User: A tryptophan stands out at the site in question, on a helix of a HicB-like antitoxin domain-containing protein. That protein is the target, and the binder is a 71-residue helical minibinder.

Target sequence: MVAVKITATMSRDGRFWLVHVPEIDQYTQGRNLKEAAEMARDLTATWLDIPLDQVDLVGTTIELPAPVRVHLDNAEEQRRVAEQANRVAARESRAAVADLRAAGLTVRDIGAAIGLSHQRVQQLLTSEIGGASSR

Starting binder: MNLEELLQVLEDFEQEFKKAPTKRGRAYFNVLARDLRIEYQDKLSPEDFKKFLANAKARFKRMVEILYASQ

Modelled complex:
Amino acid sequence: MVAVKITATMSRDGRFWLVHVPEIDQYTQGRNLKEAAEMARDLTATWLDIPLDQVDLVGTTIELPAPVRVHLDNAEEQRRVAEQANRVAARESRAAVADLRAAGLTVRDIGAAIGLSHQRVQQLLTSEIGGASSR
Amino acid sequence: MNLEELLQVLEDFEQEFKKAPTKRGRAYFNVLARDLRIEYQDKLSPEDFKKFLANAKARFKRMVEILYASQ
Repeated sequence: MVAVKITATMSRDGRFWLVHVPEIDQYTQGRNLKEAAEMARDLTATWLDIPLDQVDLVGTTIELPAPVRVHLDNAEEQRRVAEQANRVAARESRAAVADLRAAGLTVRDIGAAIGLSHQRVQQLLTSEIGGASSR
Repeated sequence: MNLEELLQVLEDFEQEFKKAPTKRGRAYFNVLARDLRIEYQDKLSPEDFKKFLANAKARFKRMVEILYASQ
């Protein structure tokens, strides 16, 4: 028994998801994505006159409006920028602590000088958090 | 409903579809036909049910052609 493999392209159309099954070039709809997937399989079974259990939905594509996709892309970009900024800040903090330690300051005095707890200063001196090497 | 009444429901839908063919209209027909299939599969003789399915499928195909020609 050979299953018929289909895909479904789903886009928002008012209060419903419009569903396209390219393999049979037919359309259906669902109120949510789960129902839309069920409707795609049922449509295919009816169109091809085969049992529903012989229809295998192997992939779906959700088409989003361009403005929505732009917003999501911008949010992800800003998330990446924030992560990189945090990594740079950590690297610079380790470098500062390392330089002061090499200059002979105590852990407590380093903390007072740069506004970190002595526990945090100790962490920066003994940890490999980030890429900066201590001095 | 009996077979003839069900076929008339499908015919009426197709006539409205022809006035303004859209992809959404094809999608809605397929939902309607599925709902009728589920409700009536045990209320029609096997022979009449088979005729209903054949008619719905023929209309699916015709609506594809109508929509393509309207582009």

What are the comparisons between designs based on?

Reply: Every structure and every verdict on binding here comes from computation, and none from an experiment.

User: What does the swap Asn30Ile, in the binder's second helix, do?

Reply: It ranks worse than the start, which remains the best design so far. A polar amide gives way to a branched hydrocarbon that cannot form hydrogen bonds. Neither design is placed reliably on the target, so contacts cannot explain the result.

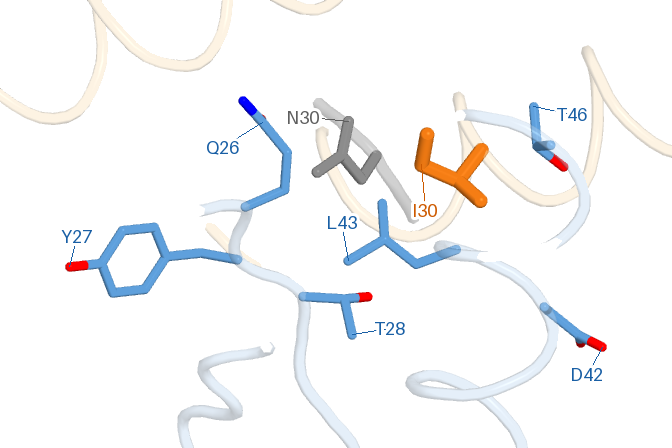
Binder swap Asn30Ile, with the old side chain in gray, the new one in orange and target residues, including Gln26, Tyr27 and Leu43, in blue. Only one of the repeated predictions is pictured each time, with dashes for its possible hydrogen bonds; the text goes by what most predictions agree on, which may be fewer bonds.

User: And Arg37Gln, further along that helix?

Reply: The predicted effect is negative, so Arg37 stays. Glutamine is shorter and lacks the positive charge, but the docking is uncertain both before and after, and no particular lost contact can be blamed.

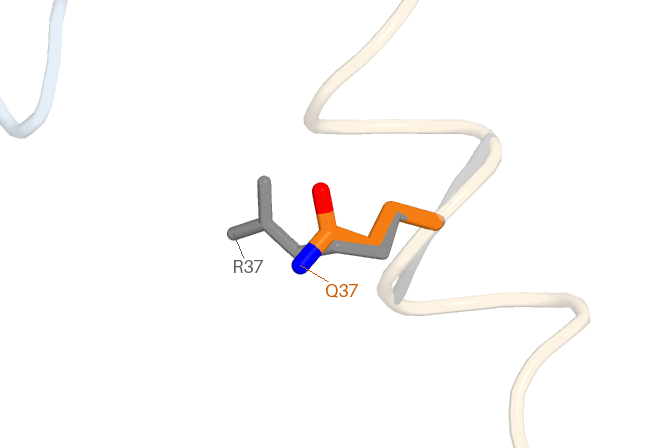
Binder swap Arg37Gln, with the old binder laid onto the new pose and no target residue near enough to draw.

User: What about Lys23Ala, toward the beginning of the helix?

Reply: This design is inferior to the start by the score and is set aside. A long, charged side chain shrinks to a methyl group, again with no trustworthy pose to interpret.

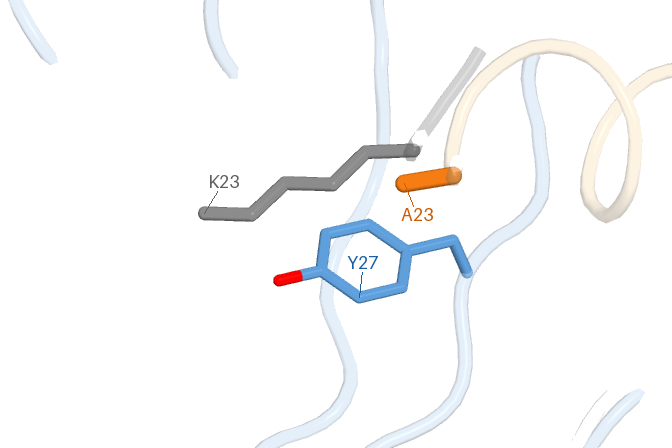
Binder swap Lys23Ala beside target Tyr27.

User: How does Tyr28Ala, in the same helix, fare?

Reply: It ranks far better and becomes the best design so far. The binder now takes a defined position on the target, although its Ala28 makes no consistent contact there. One inference is that the bulky tyrosine obstructs docking, and that alanine, which also suits helices, clears the way.

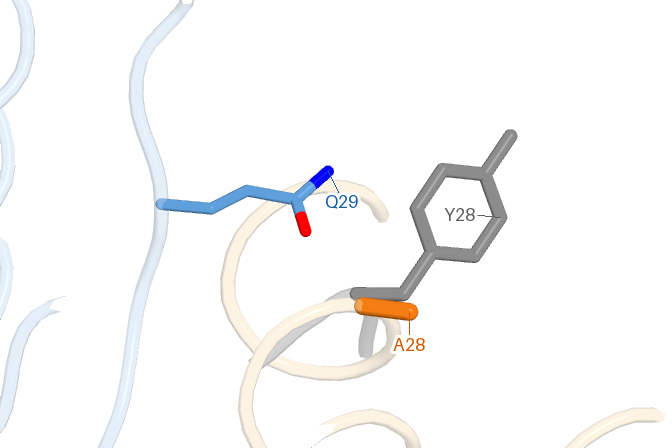
Binder swap Tyr28Ala near target Gln29.

User: With Ala28 carried forward, what does Val64Leu in the third helix do?

Reply: It is predicted to destabilize the complex greatly, so valine stays. The binder's Val64 only grazes target Asp25 and Gln26, yet with leucine the docking becomes uncertain. Leucine's longer reach may fit poorly, but such faint contacts do not explain so large a loss.

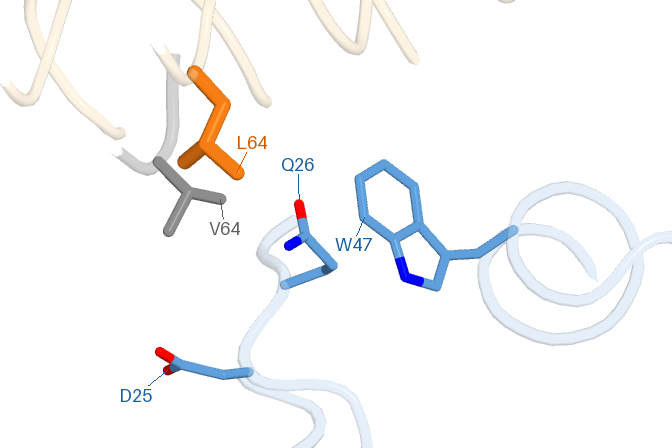
Binder swap Val64Leu with target Asp25, Gln26 and Trp47.

User: What happens with Arg24Lys in the second helix?

Reply: That design is predicted to bind much more weakly and is dropped. The binder's Arg24 forms a salt bridge with Asp13 on a target strand, while the lysine design has no dependable pose. Both side chains are positive, which suggests that arginine's reach or its broad guanidinium group matters beyond charge alone.

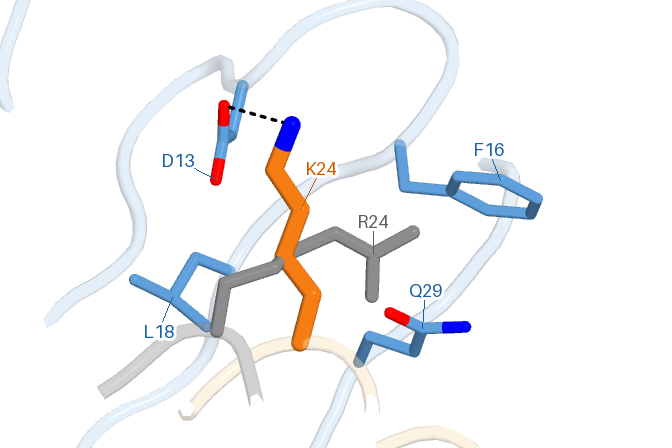
Binder swap Arg24Lys with target Asp13, Phe16, Leu18 and Gln29.

User: And Lys61Phe in the third helix?

Reply: It ranks far worse, so lysine is kept. The binder's Lys61 rests against target Trp47, the tryptophan of the site, and with phenylalanine no clear arrangement emerges. A lysine can lay its flexible carbon chain along an aromatic ring, a fit that a rigid phenyl group may not reproduce.

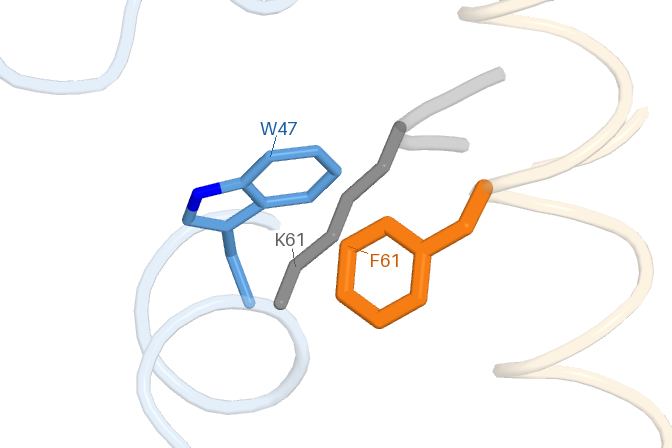
Binder swap Lys61Phe beside target Trp47.

User: What does Arg26Val do in the second helix?

Reply: It is predicted to stabilize the complex greatly, and joins Ala28 in the best design so far. The binder's Arg26 lies against target Tyr27 and hydrogen-bonds to the backbone of target Asp25. Valine gives up that bond but keeps the tyrosine contact.

Elsewhere, binder Lys23 now meets target Leu18, binder Ala27 meets target Gln29, and the backbone of binder Phe60 gains a hydrogen bond to target Gln26. A compact side chain here plausibly lets both helices settle more snugly.

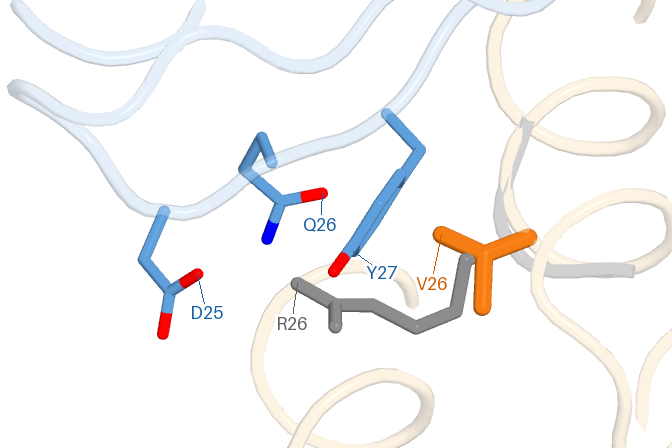
Binder swap Arg26Val with target Asp25, Gln26 and Tyr27.

User: On that background, how does Val31Pro do?

Reply: The predicted effect is strongly negative, and valine stays. From the second helix, binder Val31 touches target Gln29 and Met39, whereas the proline design cannot be placed with confidence. Proline lacks the backbone NH that a helix uses for hydrogen bonding, so it probably distorts this stretch.

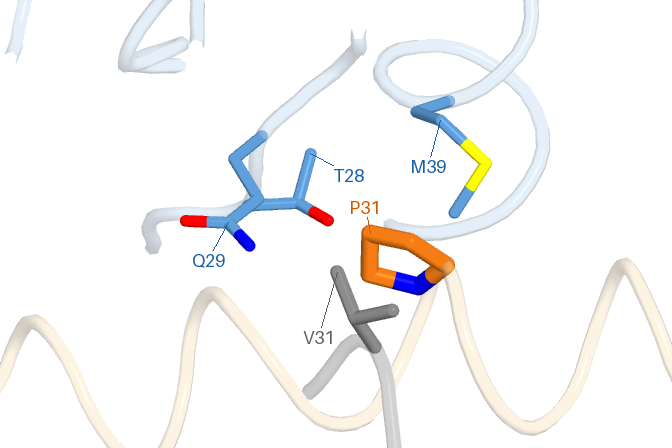
Binder swap Val31Pro with target Thr28, Gln29 and Met39.

User: What about Ala27Gly, one turn earlier?

Reply: It is far inferior by the score and is not kept. The binder's Ala27 nestles against the target strand at Tyr27, Thr28 and Gln29, and with glycine the pose is uncertain. Losing the methyl group likely removes close packing and makes the helix more flexible.

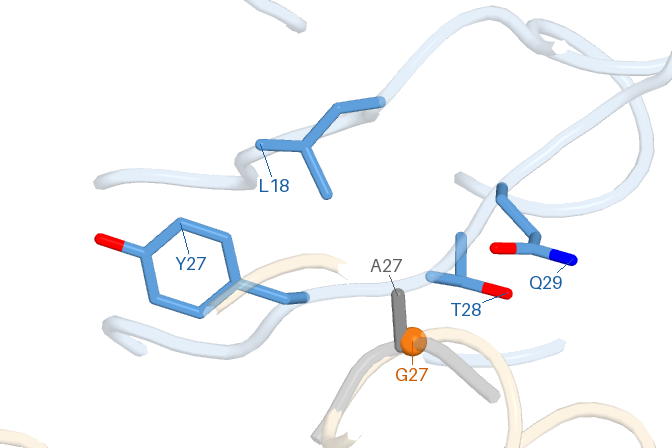
Binder swap Ala27Gly with target Leu18, Tyr27, Thr28 and Gln29.

User: How does Val26Met compare with the best design so far?

Reply: It is predicted to bind much more weakly, so Val26 remains. Methionine still touches target Tyr27, but binder Lys23 loses its contact with target Leu18, and the backbone of binder Phe60 loses its bond to target Gln26. Both contacts arrive with valine, suggesting that a longer side chain here disturbs the wider fit even when it is nonpolar.

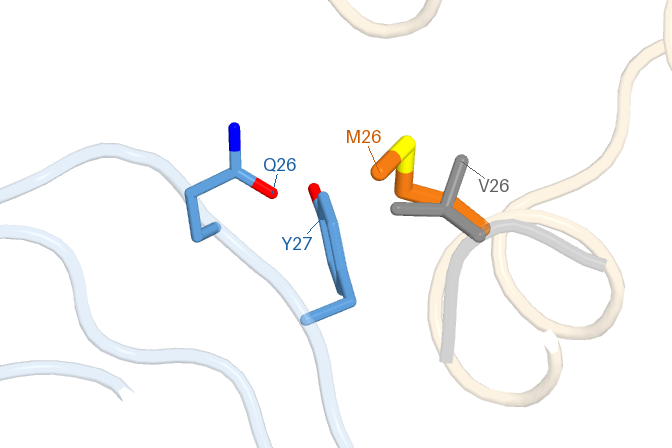
Binder swap Val26Met beside target Gln26 and Tyr27.

User: And Lys61Trp in the third helix?

Reply: This design ranks far worse and is discarded. The contact between binder Lys61 and target Trp47 gives way to an unresolved docking. Two tryptophans can stack in principle, but the geometry here may not allow it.

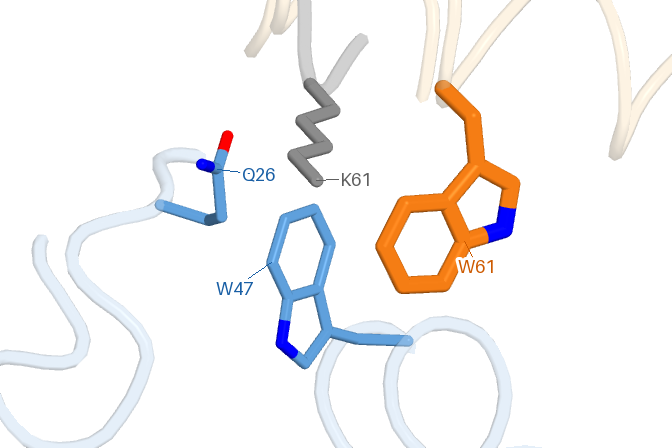
Binder swap Lys61Trp with target Gln26 and Trp47.

User: What comes of Arg34Tyr in the second helix?

Reply: It is predicted to destabilize the complex severely, so arginine stays. The binder's Arg34 lies along Met39 and Asp42 on the target helix and forms a salt bridge with that aspartate. The tyrosine design has no reliable placement, perhaps because a neutral ring cannot replace the charge pairing.

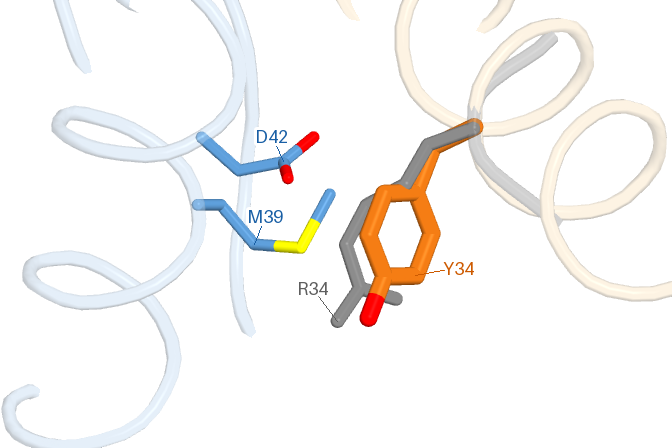
Binder swap Arg34Tyr with target Met39 and Asp42.

User: What does Lys61Met do?

Reply: Its predicted effect is strongly negative, and lysine is retained. Methionine is flexible and similar in length, yet the defined pose with binder Lys61 on target Trp47 is lost. Phenylalanine, tryptophan and methionine all remove the positive charge, so that charge may matter, possibly through attraction to the aromatic ring. The modelled contact itself shows only packing.

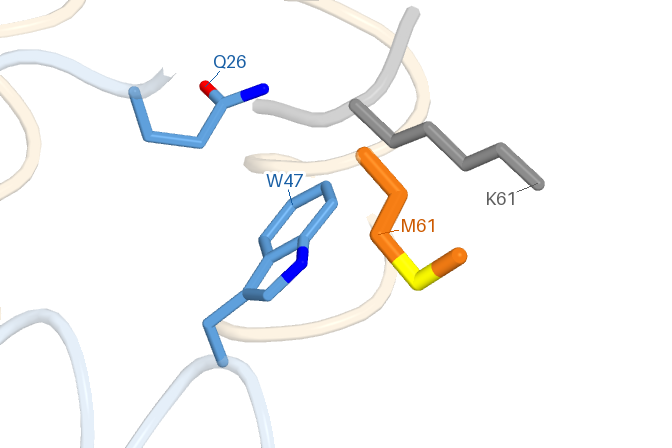
Binder swap Lys61Met near target Gln26 and Trp47.

User: How about Val26Glu in the second helix?

Reply: It ranks far worse, leaving valine in place. Glutamate keeps the contact with target Tyr27 and even adds a hydrogen bond to its backbone. However, binder Asn30 and the backbone of binder Phe60 lose their hydrogen bonds to target Gln26, and binder Tyr68 loses its bond to target Asp25. As with arginine and methionine, a longer side chain seems to cost contacts elsewhere.

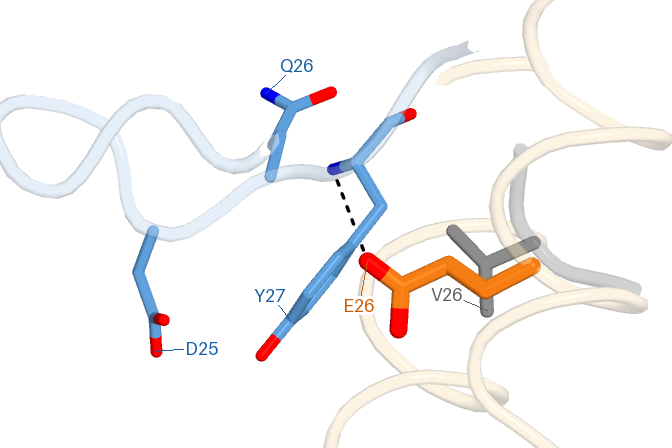
Binder swap Val26Glu with target Asp25, Gln26 and Tyr27.

User: And Arg34His?

Reply: That design is far inferior by the score, so Arg34 stays. Histidine still touches target Met39 and Asp42, but the salt bridge to the aspartate becomes a hydrogen bond. Histidine is shorter and mostly neutral, so this result and the tyrosine one together point to a need for a long, positive side chain.

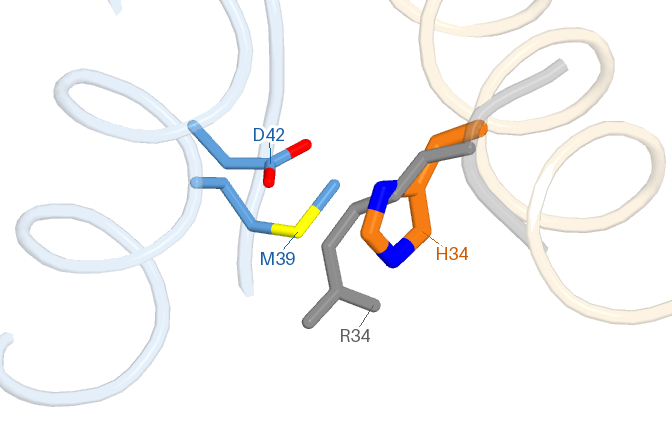
Binder swap Arg34His beside target Met39 and Asp42.

User: What is the outcome for Ala27Asp?

Reply: The design is predicted to bind much more weakly and is dropped. Where binder Ala27 fits against target Tyr27, Thr28 and Gln29, aspartate leaves no convincing pose. It probably crowds the strand and buries a charge. With glycine also disfavored, a methyl group looks well matched to this space.

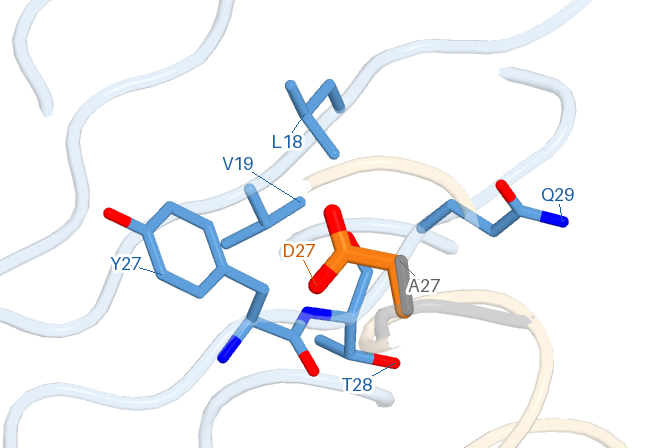
Binder swap Ala27Asp, with the variant laid onto the earlier design's pose, near target Leu18, Tyr27, Thr28 and Gln29.

User: What about Lys57Phe in the third helix?

Reply: It ranks far worse, and lysine stays. The binder's Lys57 leans on target Trp47 and hydrogen-bonds to its backbone. A phenylalanine side chain cannot make that bond, which may be why the docking becomes uncertain.

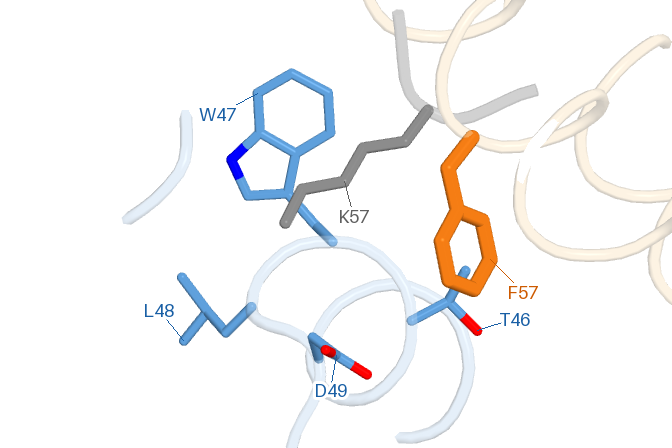
Binder swap Lys57Phe with target Thr46, Trp47, Leu48 and Asp49.

User: And Phe60Ala, one turn along?

Reply: It is predicted to bind much more tightly and becomes the best design so far. The binder's Phe60 presses against target Gln26, Leu43 and Trp47. Alanine packs only against the tryptophan, but the backbone hydrogen bond to target Gln26 survives, and binder Val64 gains a contact with target Tyr27. The ring may act as a wedge, making contacts of its own while keeping the third helix from a better seat.

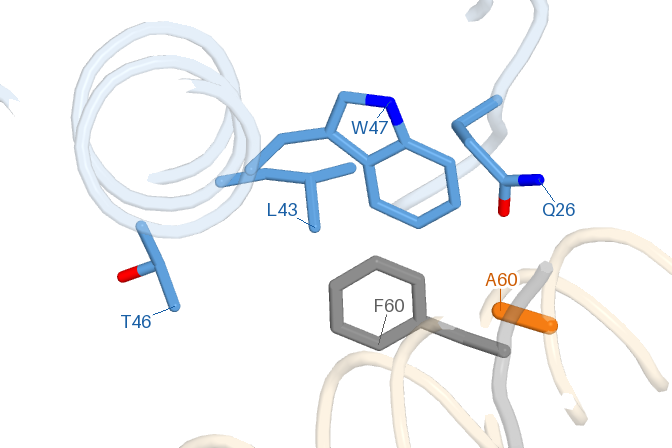
Binder swap Phe60Ala with target Gln26, Leu43, Thr46 and Trp47.

User: Which design is best overall?

Reply: The one that combines Arg26Val, Tyr28Ala and Phe60Ala. It ranks far better than the start, and its interface is predicted with confidence.

Final binder: MNLEELLQVLEDFEQEFKKAPTKRGVAAFNVLARDLRIEYQDKLSPEDFKKFLANAKARAKRMVEILYASQ

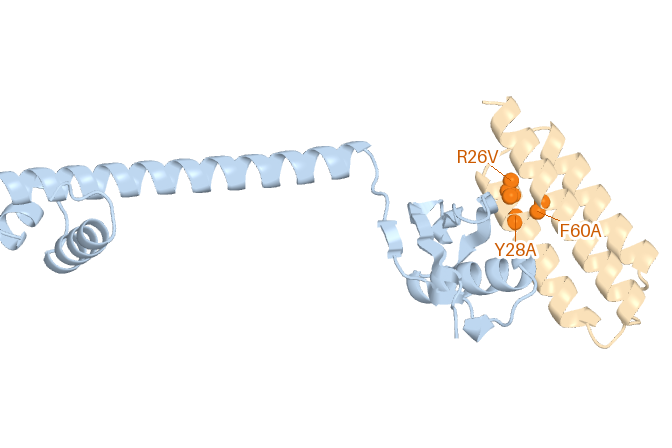
The whole final complex, with the target in pale blue, the binder in pale orange and the side chains that differ from the start as orange spheres.

User: So what does this target want from a binder?

Reply: The predictions favor two helices with small side chains where they come close to the target. On the binder, that means Val26 against target Tyr27, Ala27 against the target strand, Ala60 beside target Trp47, and little bulk at position 28. Binder Val31 adds packing against target Gln29 and Met39, and binder Val64 against target Tyr27.

Around these, they favor long, positive side chains. Binder Arg24 pairs with target Asp13, and binder Arg34 and Arg37 pair with target Asp42. Binder Lys57 and Lys61 lie against target Trp47, and binder Lys23 against target Leu18 and Tyr27. Hydrogen bonds complete the modelled interface, from binder Asn30 to target Gln26 and the Tyr27 backbone, from binder Arg37 to target Thr46, and from binder Tyr68 to target Asp25 and Tyr27.

In the binder, the predictions disfavor longer side chains at 26 and 64, glycine or aspartate at 27, proline at 31, lysine at 24, and giving up the charge at 34, 57 or 61. They also argue against answering the target's tryptophan with aromatic rings, since lysine or alanine ranks far better at binder positions 57, 60 and 61.